Designing a nanobody against bacterial ribosomal protein bL21

A surface built largely from β-strands poses a mixed chemical problem. At this site on bL21, a protein of the bacterial large ribosomal subunit, hydrophobic side chains lie close to charged ones and to exposed backbone groups. Covering a hydrophobic patch is generally favorable, but any polar group buried along with it gives up water and needs a new partner.

Target sequence: MYAVIKTGGKQYRVRQGQTLRIESLNLNEGDNVEFDQVLMVGEGESVTLGTPVVEGAKVAATVLGNGRGKKVTIIKFRRRKNKSRSKQGHRQNYTEVEITGISA

Starting nanobody: EVQLVESGGGLVQPGGSLRLSCAASGFKFIVFFMSWVRQAPGKGLEWIGRIDLEGNPDYNPSLKSLVTISRDNSKNTLYLQMNSLRAEDTATYYCARDQGYSYDNPLESLDYWGQGTTVTVSS

Co-folded model of the target and the binder:
């Protein structure tokens, strides 16, 4: 069983047991969370699409931790002489979760 | 079987525009994210962007001003519009099915790839 959830302004396609990094939720390691913005639920070839959400569908997860990820920004490795700061881009805060269940 | 067939590549002059298409079959297109990726000759893969189920794109910031990704779910087709093309945009362009679980490493989420279509930007 798989689902598409929307959280933090982004969509994620997930399956039970999967770990992934999502927009920060301001939660602690070990916390449980439920996502109720479920746009689609599928099992095998059977698919339920939301309009825009699948009512009654939930995706459960456990928080594994929080951190700062890499942004899609070119990190320049120059020769050295890095006194002038060559850091570019921003690292976005994330929450890492494990998907523990999908119910529809 | 999953098939992704890119088309619309060719020769284009600098400053020109080009629209690429990707025809998808063998899977339920509307429940997957889709991505575009390119590879310039002798270079590594460069992720261009993805599009989610609601048609909202997410772009590589370095390419955001040059590209527009869209999808037509009724035709199972993904599009890449490119404008103001430069010689450095010469590459093979790939359509890819996107599992949509990683935003830090977008290429990690791509499970099926087309054979690519070649774009050459030259005077």
């Amino acid at each position: 069983m798989y689902a598409v959830i929307k959280t933090g302004g982004k969509q994620y396609r997930v399956r039970q047991g999967q770990t992934l990094r999502i927009e920060s939720l301001n939660l602690n390691e070990g916390d449980n969370v439920e996502f109720d913005q479920v746009l689609m639920v599928g099992e095998g070839e059977s698919v339920t699409l939301g309009t825009p959400v699948v009512e009654g569908a939930k995706v459960a997860a456990t928080v594994l931790g929080n951190g700062r990820g890499k942004k899609v920004t070119i990190i320049k490795f120059r020769r050295r002489k890095n006194k002038s700061r060559s850091k570019q881009g921003h690292r976005q805060n994330y929450t890492e979760v494990e998907i523990t269940g999908i119910s529809a | 079987e999953v098939q992704l067939v890119e088309s619309g590549g060719g020769l284009v002059q600098p400053g020109g525009s080009l629209r690429l298409s990707c025809a998808a079959s063998g899977f339920k297109f509307i429940v997957f994210f889709m991505s575009w990726v390119r590879q310039a000759p002798g270079k590594g893969l460069e992720w261009i962007g993805r599009i989610d189920l609601e048609g909202n794109p997410d772009y590589n910031p370095s390419l955001k001003s040059l590209v527009t990704i869209s999808r037509d779910n009724s035709k199972n087709t993904l599009y890449l519009q490119m404008n103001s093309l430069r010689a450095e945009d010469t590459a093979t362009y790939y359509c890819a099915r996107d599992q949509g679980y990683s935003y830090d490493n977008p290429l990690e989420s791509l499970d099926y790839w087309g054979q690519g279509t070649t774009v050459t930007v030259s005077s």

All structures and binding effects described here come from computation, with nothing measured in the laboratory. Residues are numbered sequentially along each chain, without an antibody numbering scheme.

The nanobody initially uses all three of its binding loops, CDR1, CDR2 and CDR3. Each candidate makes a substitution in the template, meaning the best design so far. Substituted residues always belong to the binder.

Candidate 1. Tyr103 to Phe, in CDR3, is predicted to diminish binding. The tyrosine lies against the target's Lys10 and Tyr12 and hydrogen-bonds to the backbone of its Gln11. With phenylalanine the binder shifts, and the ring instead meets target residues Arg21, Ile22, Glu23, Gln92 and Tyr94. A new salt bridge from binder Asp58 to target Lys10 does not make up the difference. The missing hydroxyl probably helps hold the ring in place, and the starting design remains the template.

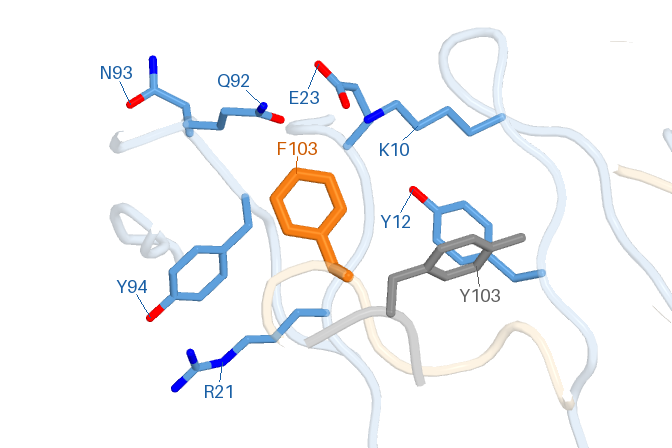
Tyr103 to Phe, with the old side chain in gray, the new one in orange, and target residues including Lys10, Tyr12, Arg21 and Tyr94 in blue. Each close-up shows one of several predicted models, with close polar atoms joined by dashes; the description keeps to bonds found in a majority of the models.

Candidate 2. Val31 to Thr, in CDR1, leaves predicted binding about the same. Both residues touch the target's Met40 and Val47 and make a backbone hydrogen bond to its Arg13. Threonine has nearly the shape of valine, and the position seems to tolerate its added polarity. The template keeps valine.

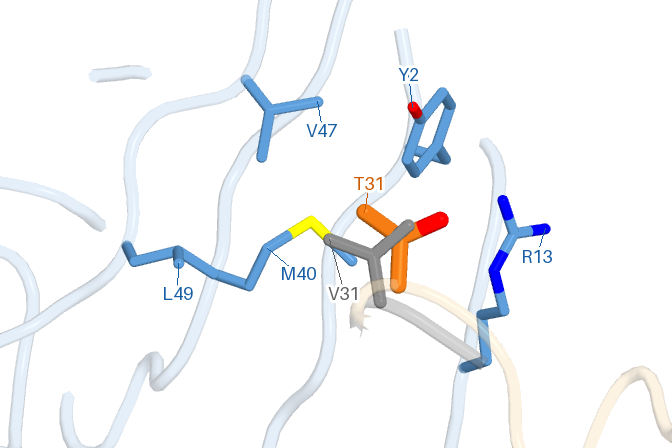
Val31 to Thr, shown with target residues Tyr2, Arg13, Met40, Val47 and Leu49.

Candidate 3. Leu53 to Met, in CDR2, is inferior by the score and is set aside. Methionine preserves leucine's contact with target Val4 and its backbone hydrogen bond to target Gln11, and also touches target Met40. These contacts do not explain the decline, although ordering a more flexible side chain may carry a cost.

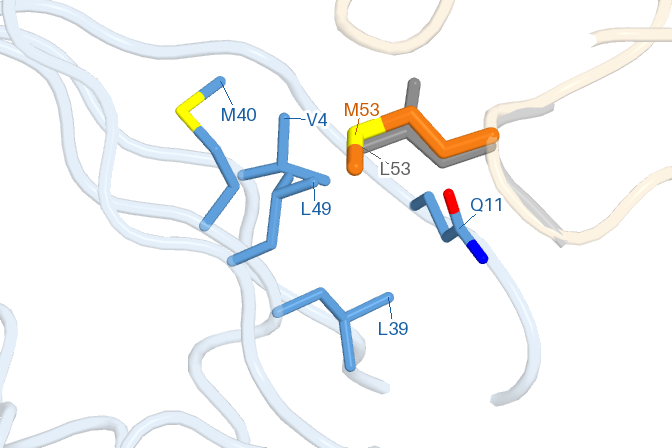
Leu53 to Met among target residues Val4, Gln11, Leu39, Met40 and Leu49.

Candidate 4. Asp104 to Gly, in CDR3, makes the nanobody far less likely to bind, by the model. Aspartate forms a salt bridge with the target's Arg21, whereas the glycine variant cannot be placed reliably on the target. Glycine both removes the charge and loosens the backbone, and either effect could contribute. Aspartate stays.

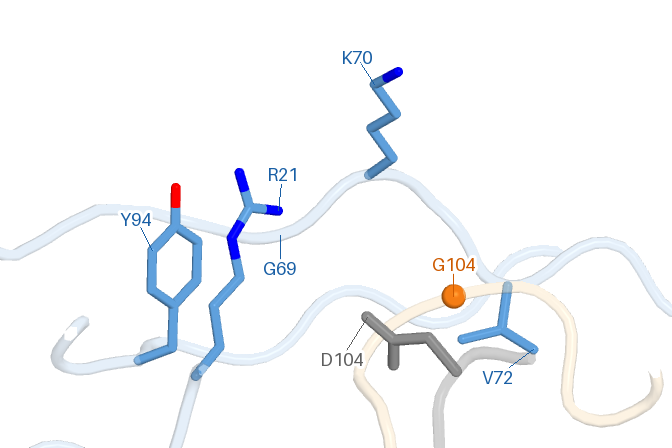
Asp104 to Gly, with target residues including Arg21, Lys70 and Tyr94.

Candidate 5. Tyr103 to Val is inferior by the score. Valine finds no consistent partner, so this position no longer engages target Lys10, Tyr12 or the Gln11 backbone. The binder shifts: its Ser102 now touches target Leu20, but its Lys28 leaves target Val47 and its Gly100 loses a backbone hydrogen bond with target Arg13. Together with the phenylalanine result, this suggests that tyrosine's reach and hydroxyl help set the binder's orientation. Tyrosine is retained.

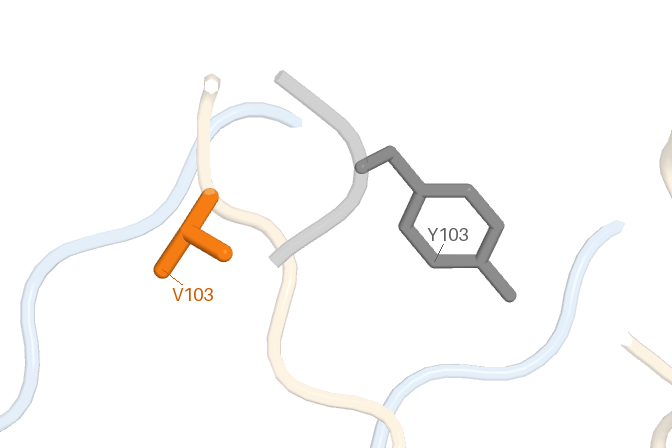
Tyr103 to Val, with the old binder overlaid on the new pose and no target residue near enough to draw.

Candidate 6. Leu53 to Tyr is predicted to diminish binding greatly. Leucine rests against target Val4 while its backbone bonds to target Gln11, but with tyrosine the model finds no convincing arrangement of the complex. A large, rigid ring may not fit where the backbone approaches the target so closely. The template is unchanged.

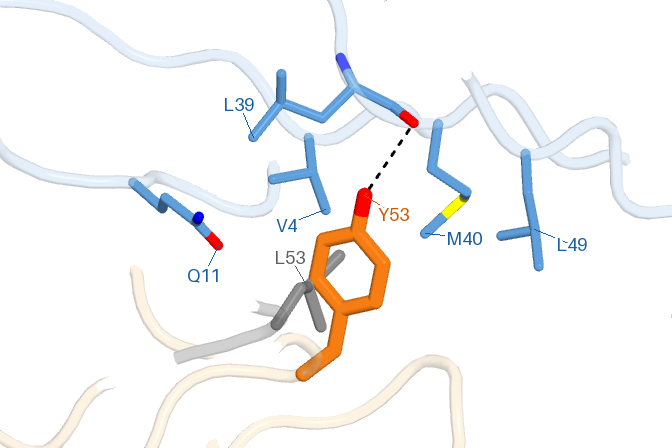
Leu53 to Tyr, shown with the target's Val4, Gln11, Leu39, Met40 and Leu49.

Candidate 7. Leu53 to Phe is far inferior by the score. Again the binder's placement is uncertain, so nothing can be said to replace leucine's contacts with target Val4 and Gln11. Since phenylalanine has no hydroxyl, the ring itself is the likelier problem in both aromatic variants. Leucine stays, apparently suited by its shape as well as its hydrophobicity.

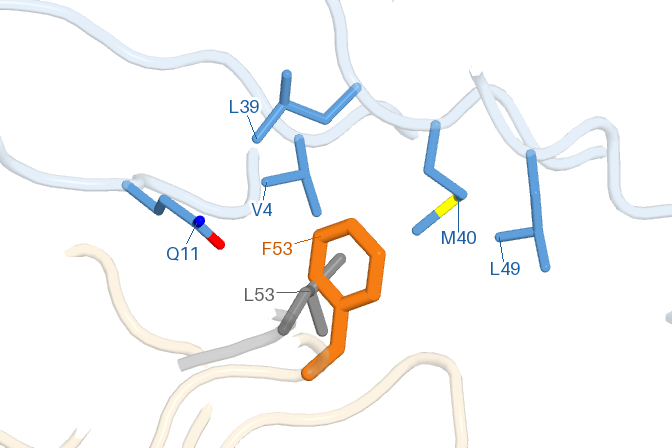
Leu53 to Phe beside target residues Val4, Gln11, Leu39, Met40 and Leu49.

Candidate 8. Tyr101 to Asn, in CDR3, leaves the nanobody about as likely to bind, by the model. Tyrosine leans on target Gln18, while asparagine only grazes the target's Arg13, Gln18 and Leu20. Binder Phe33 also loses contact with target Val4, and binder Gly100 loses its backbone bond with target Arg13. The contacts do not explain why these losses cost so little. The ring appears dispensable, though the template keeps it.

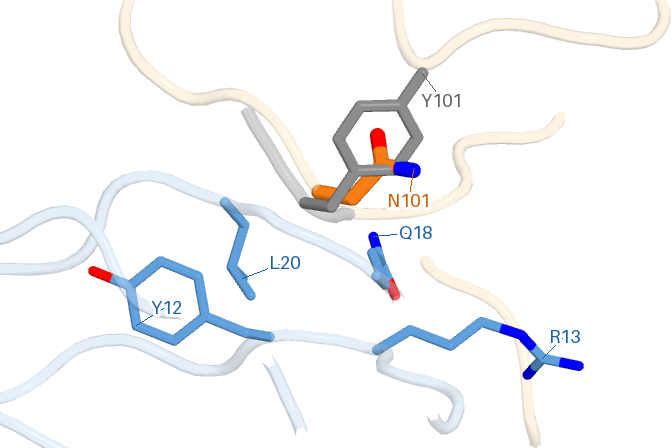
Tyr101 to Asn, with the target's Tyr12, Arg13, Gln18 and Leu20.

Candidate 9. Phe33 to Ser, in CDR1, is predicted to diminish binding sharply. The phenyl ring covers the target's Val4, Gln11 and Tyr12, and with serine no dependable complex emerges. A small polar side chain probably cannot replace a ring fitted closely against these strands. Phenylalanine is kept.

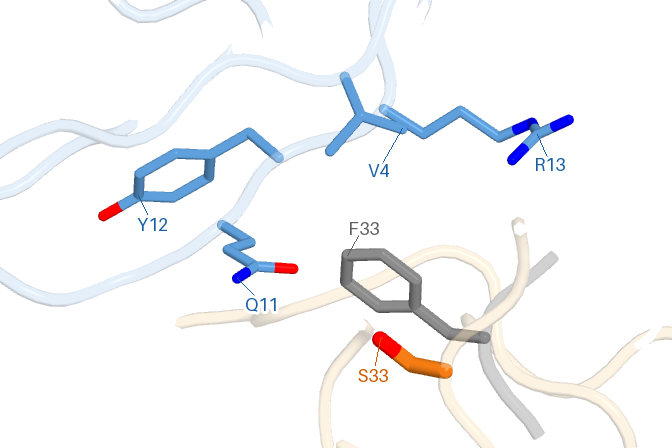
Phe33 to Ser, shown with target residues Val4, Gln11, Tyr12 and Arg13.

Candidate 10. Asp52 to Ser, in CDR2, gives a design far less likely to bind, by the model, and is discarded. Aspartate both presses against target Gln11 and hydrogen-bonds to it, while the serine variant has no well-defined position on the target. Serine can form hydrogen bonds too, so that ability alone seems insufficient. It may be too small to fill the space.

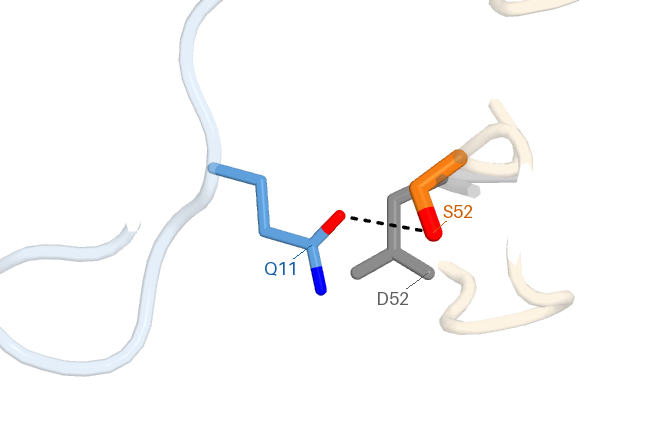
Asp52 to Ser beside the target's Gln11.

Candidate 11. Gly100 to Arg, in CDR3, is inferior by the score. Glycine pairs backbone to backbone with target Arg13. Arginine instead lies against target Lys10, bringing positive charges together. The binder moves, and its Tyr103 loses both the hydrogen bond to the target's Gln11 backbone and the contact with target Tyr12. Added bulk and charge repulsion are both plausible causes, and glycine remains.

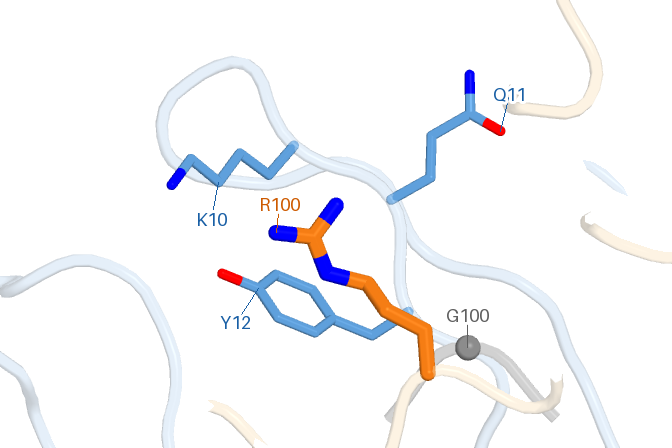
Gly100 to Arg, with target residues Lys10, Gln11 and Tyr12.

Candidate 12. Asp52 to Ile is predicted to boost binding. Isoleucine still rests on target Gln11 but gives up aspartate's hydrogen bond. Nearby, binder Glu54 loses its salt bridge with target Lys6 and exchanges its side-chain hydrogen bond to Gln11 for one made through its own backbone. Isoleucine may fit the glutamine more snugly while avoiding the cost of stripping water from a carboxylate. This candidate becomes the template, and Ile52 is carried forward.

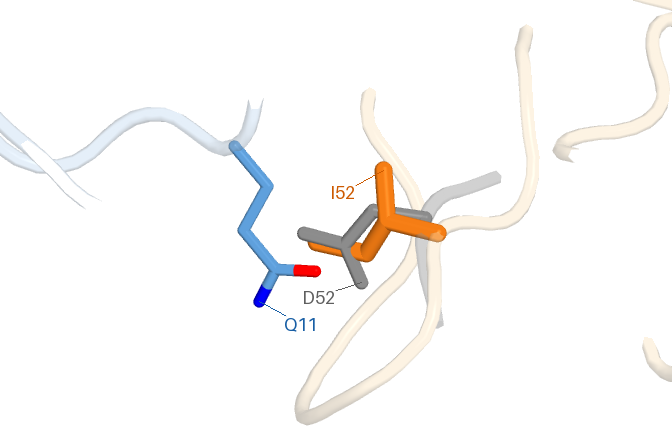
Asp52 to Ile, shown with target Gln11.

Candidate 13. Gln99 to Phe, in CDR3, is far inferior to the new template by the score. Glutamine hydrogen-bonds to target Arg13, which phenylalanine merely brushes. The backbone bonds from binder Val31 and Gly100 to that same arginine also disappear. Glutamine may therefore help organize a network that links both CDR1 and CDR3 to the target, and it is retained.

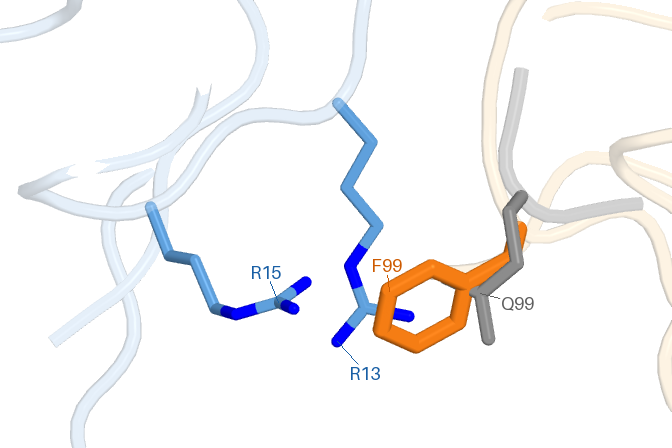
Gln99 to Phe, with the target's Arg13 and Arg15.

Candidate 14. Ile52 to Leu is predicted to diminish binding greatly. Leucine still touches target Gln11, but binder Leu53 and Glu54 lose their backbone hydrogen bonds to it, even as Glu54 regains its side-chain bond. Because leucine and isoleucine are isomers, the difference points to shape. Isoleucine branches closer to the backbone, which may hold CDR2 in a more suitable conformation. The template keeps Ile52.

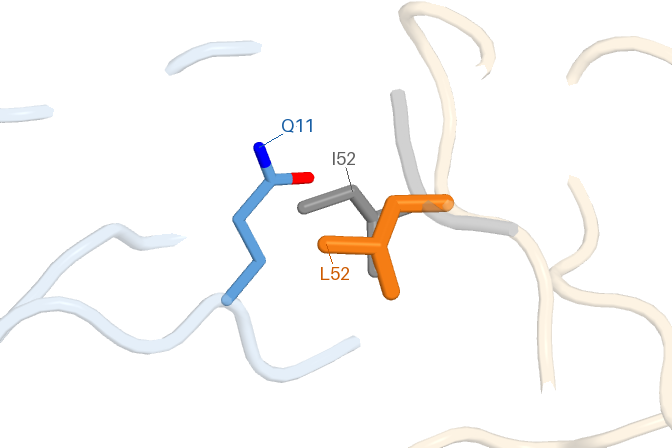
Ile52 to Leu beside target Gln11.

Candidate 15. Phe32 to Arg, in CDR1, makes the nanobody much less likely to bind, by the model. Phenylalanine lies against target Arg13, and the arginine variant yields no trustworthy placement. Aromatic rings are good partners for arginine, so the substitution plausibly trades a favorable contact for repulsion between like charges. It is not adopted.

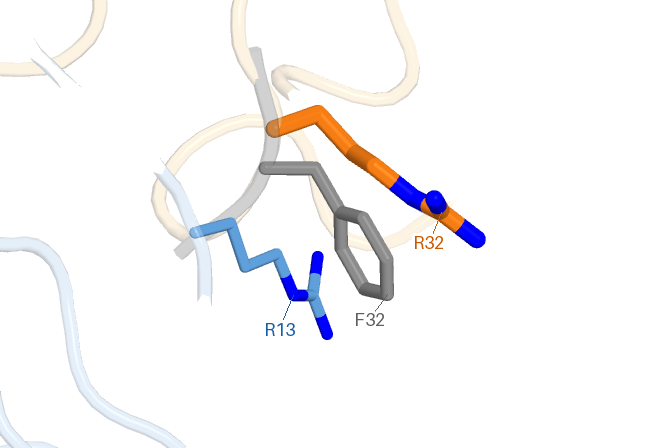
Phe32 to Arg, shown with the target's Arg13.

Candidate 16. Phe33 to Tyr is far inferior by the score. Phenylalanine sits against target Val4, Gln11 and Tyr12, yet adding just a hydroxyl leaves the model unable to settle on a complex. That group may lack room or a hydrogen-bonding partner. Alongside the serine result, this suggests a closely fitted space for a nonpolar ring, and Phe33 stays.

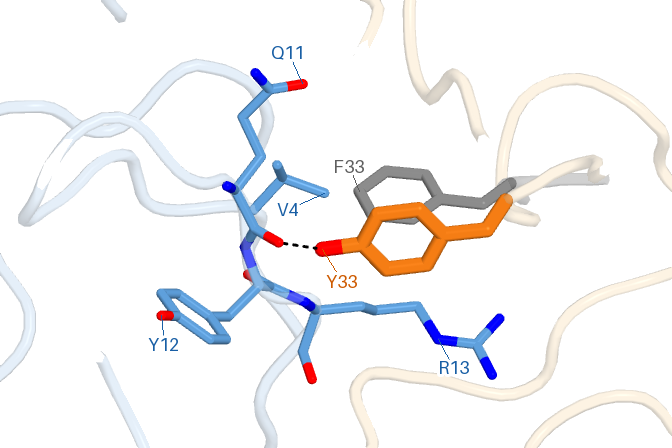
Phe33 to Tyr among target residues Val4, Gln11, Tyr12 and Arg13.

Candidate 17. Val31 to Ser makes the nanobody more likely to bind, by the model. Serine keeps the backbone bond to target Arg13 and the contact with target Met40, while touching the target's Tyr2 in place of its Val47. Binder Leu53 also leaves target Met40 and gains target Leu39 and Leu49. Threonine made little difference on the earlier template, so smaller size, allowing the neighbors to repack, seems a better explanation than the hydroxyl alone. Ser31 joins the template.

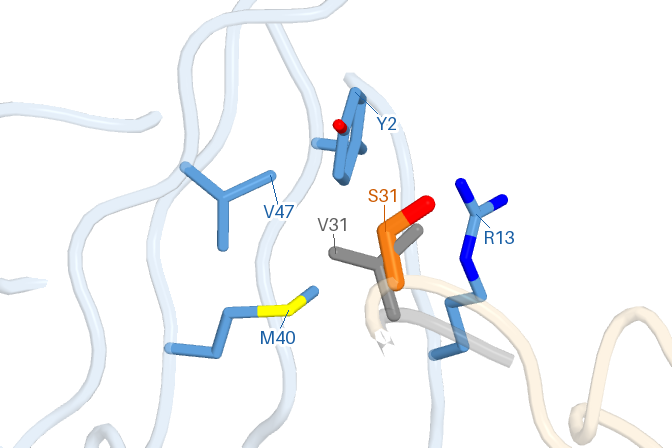
Val31 to Ser, with target residues Tyr2, Arg13, Met40 and Val47.

The best design combines Asp52 to Ile with Val31 to Ser. It is far superior to the starting nanobody by the score, and its interface is predicted with confidence.

Final nanobody: EVQLVESGGGLVQPGGSLRLSCAASGFKFISFFMSWVRQAPGKGLEWIGRIILEGNPDYNPSLKSLVTISRDNSKNTLYLQMNSLRAEDTATYYCARDQGYSYDNPLESLDYWGQGTTVTVSS

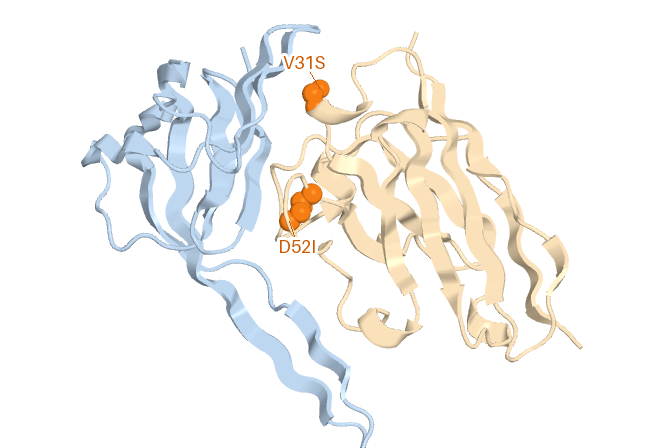
The whole final complex, with the target in pale blue, the binder in pale orange, and the side chains that differ from the start as orange spheres.

The predictions favor a binder that grips the target's strand from Lys10 to Arg13 with hydrogen bonds and surrounds them with closely fitted side chains. Around target Arg13, they favor the binder's polar Gln99, aromatic Phe32, and small Ser31 and Gly100, which bond through their backbones. Around target Gln11, they favor the binder's β-branched Ile52, the plain ring of Phe33, and Tyr103 with its hydroxyl. Binder Leu53 suits the hydrophobic patch of target Val4, Leu39 and Leu49. Binder Asp104 is preferred over glycine, although its initial salt bridge is not among the final contacts, while position 101 appears more permissive.

The changes to avoid in the binder, by these predictions, are aromatic rings or methionine at 53, serine or leucine at 52, serine or tyrosine at 33, phenylalanine at 99, loss of the tyrosine at 103, and arginine at 32 or 100, close to the target's own positive charges.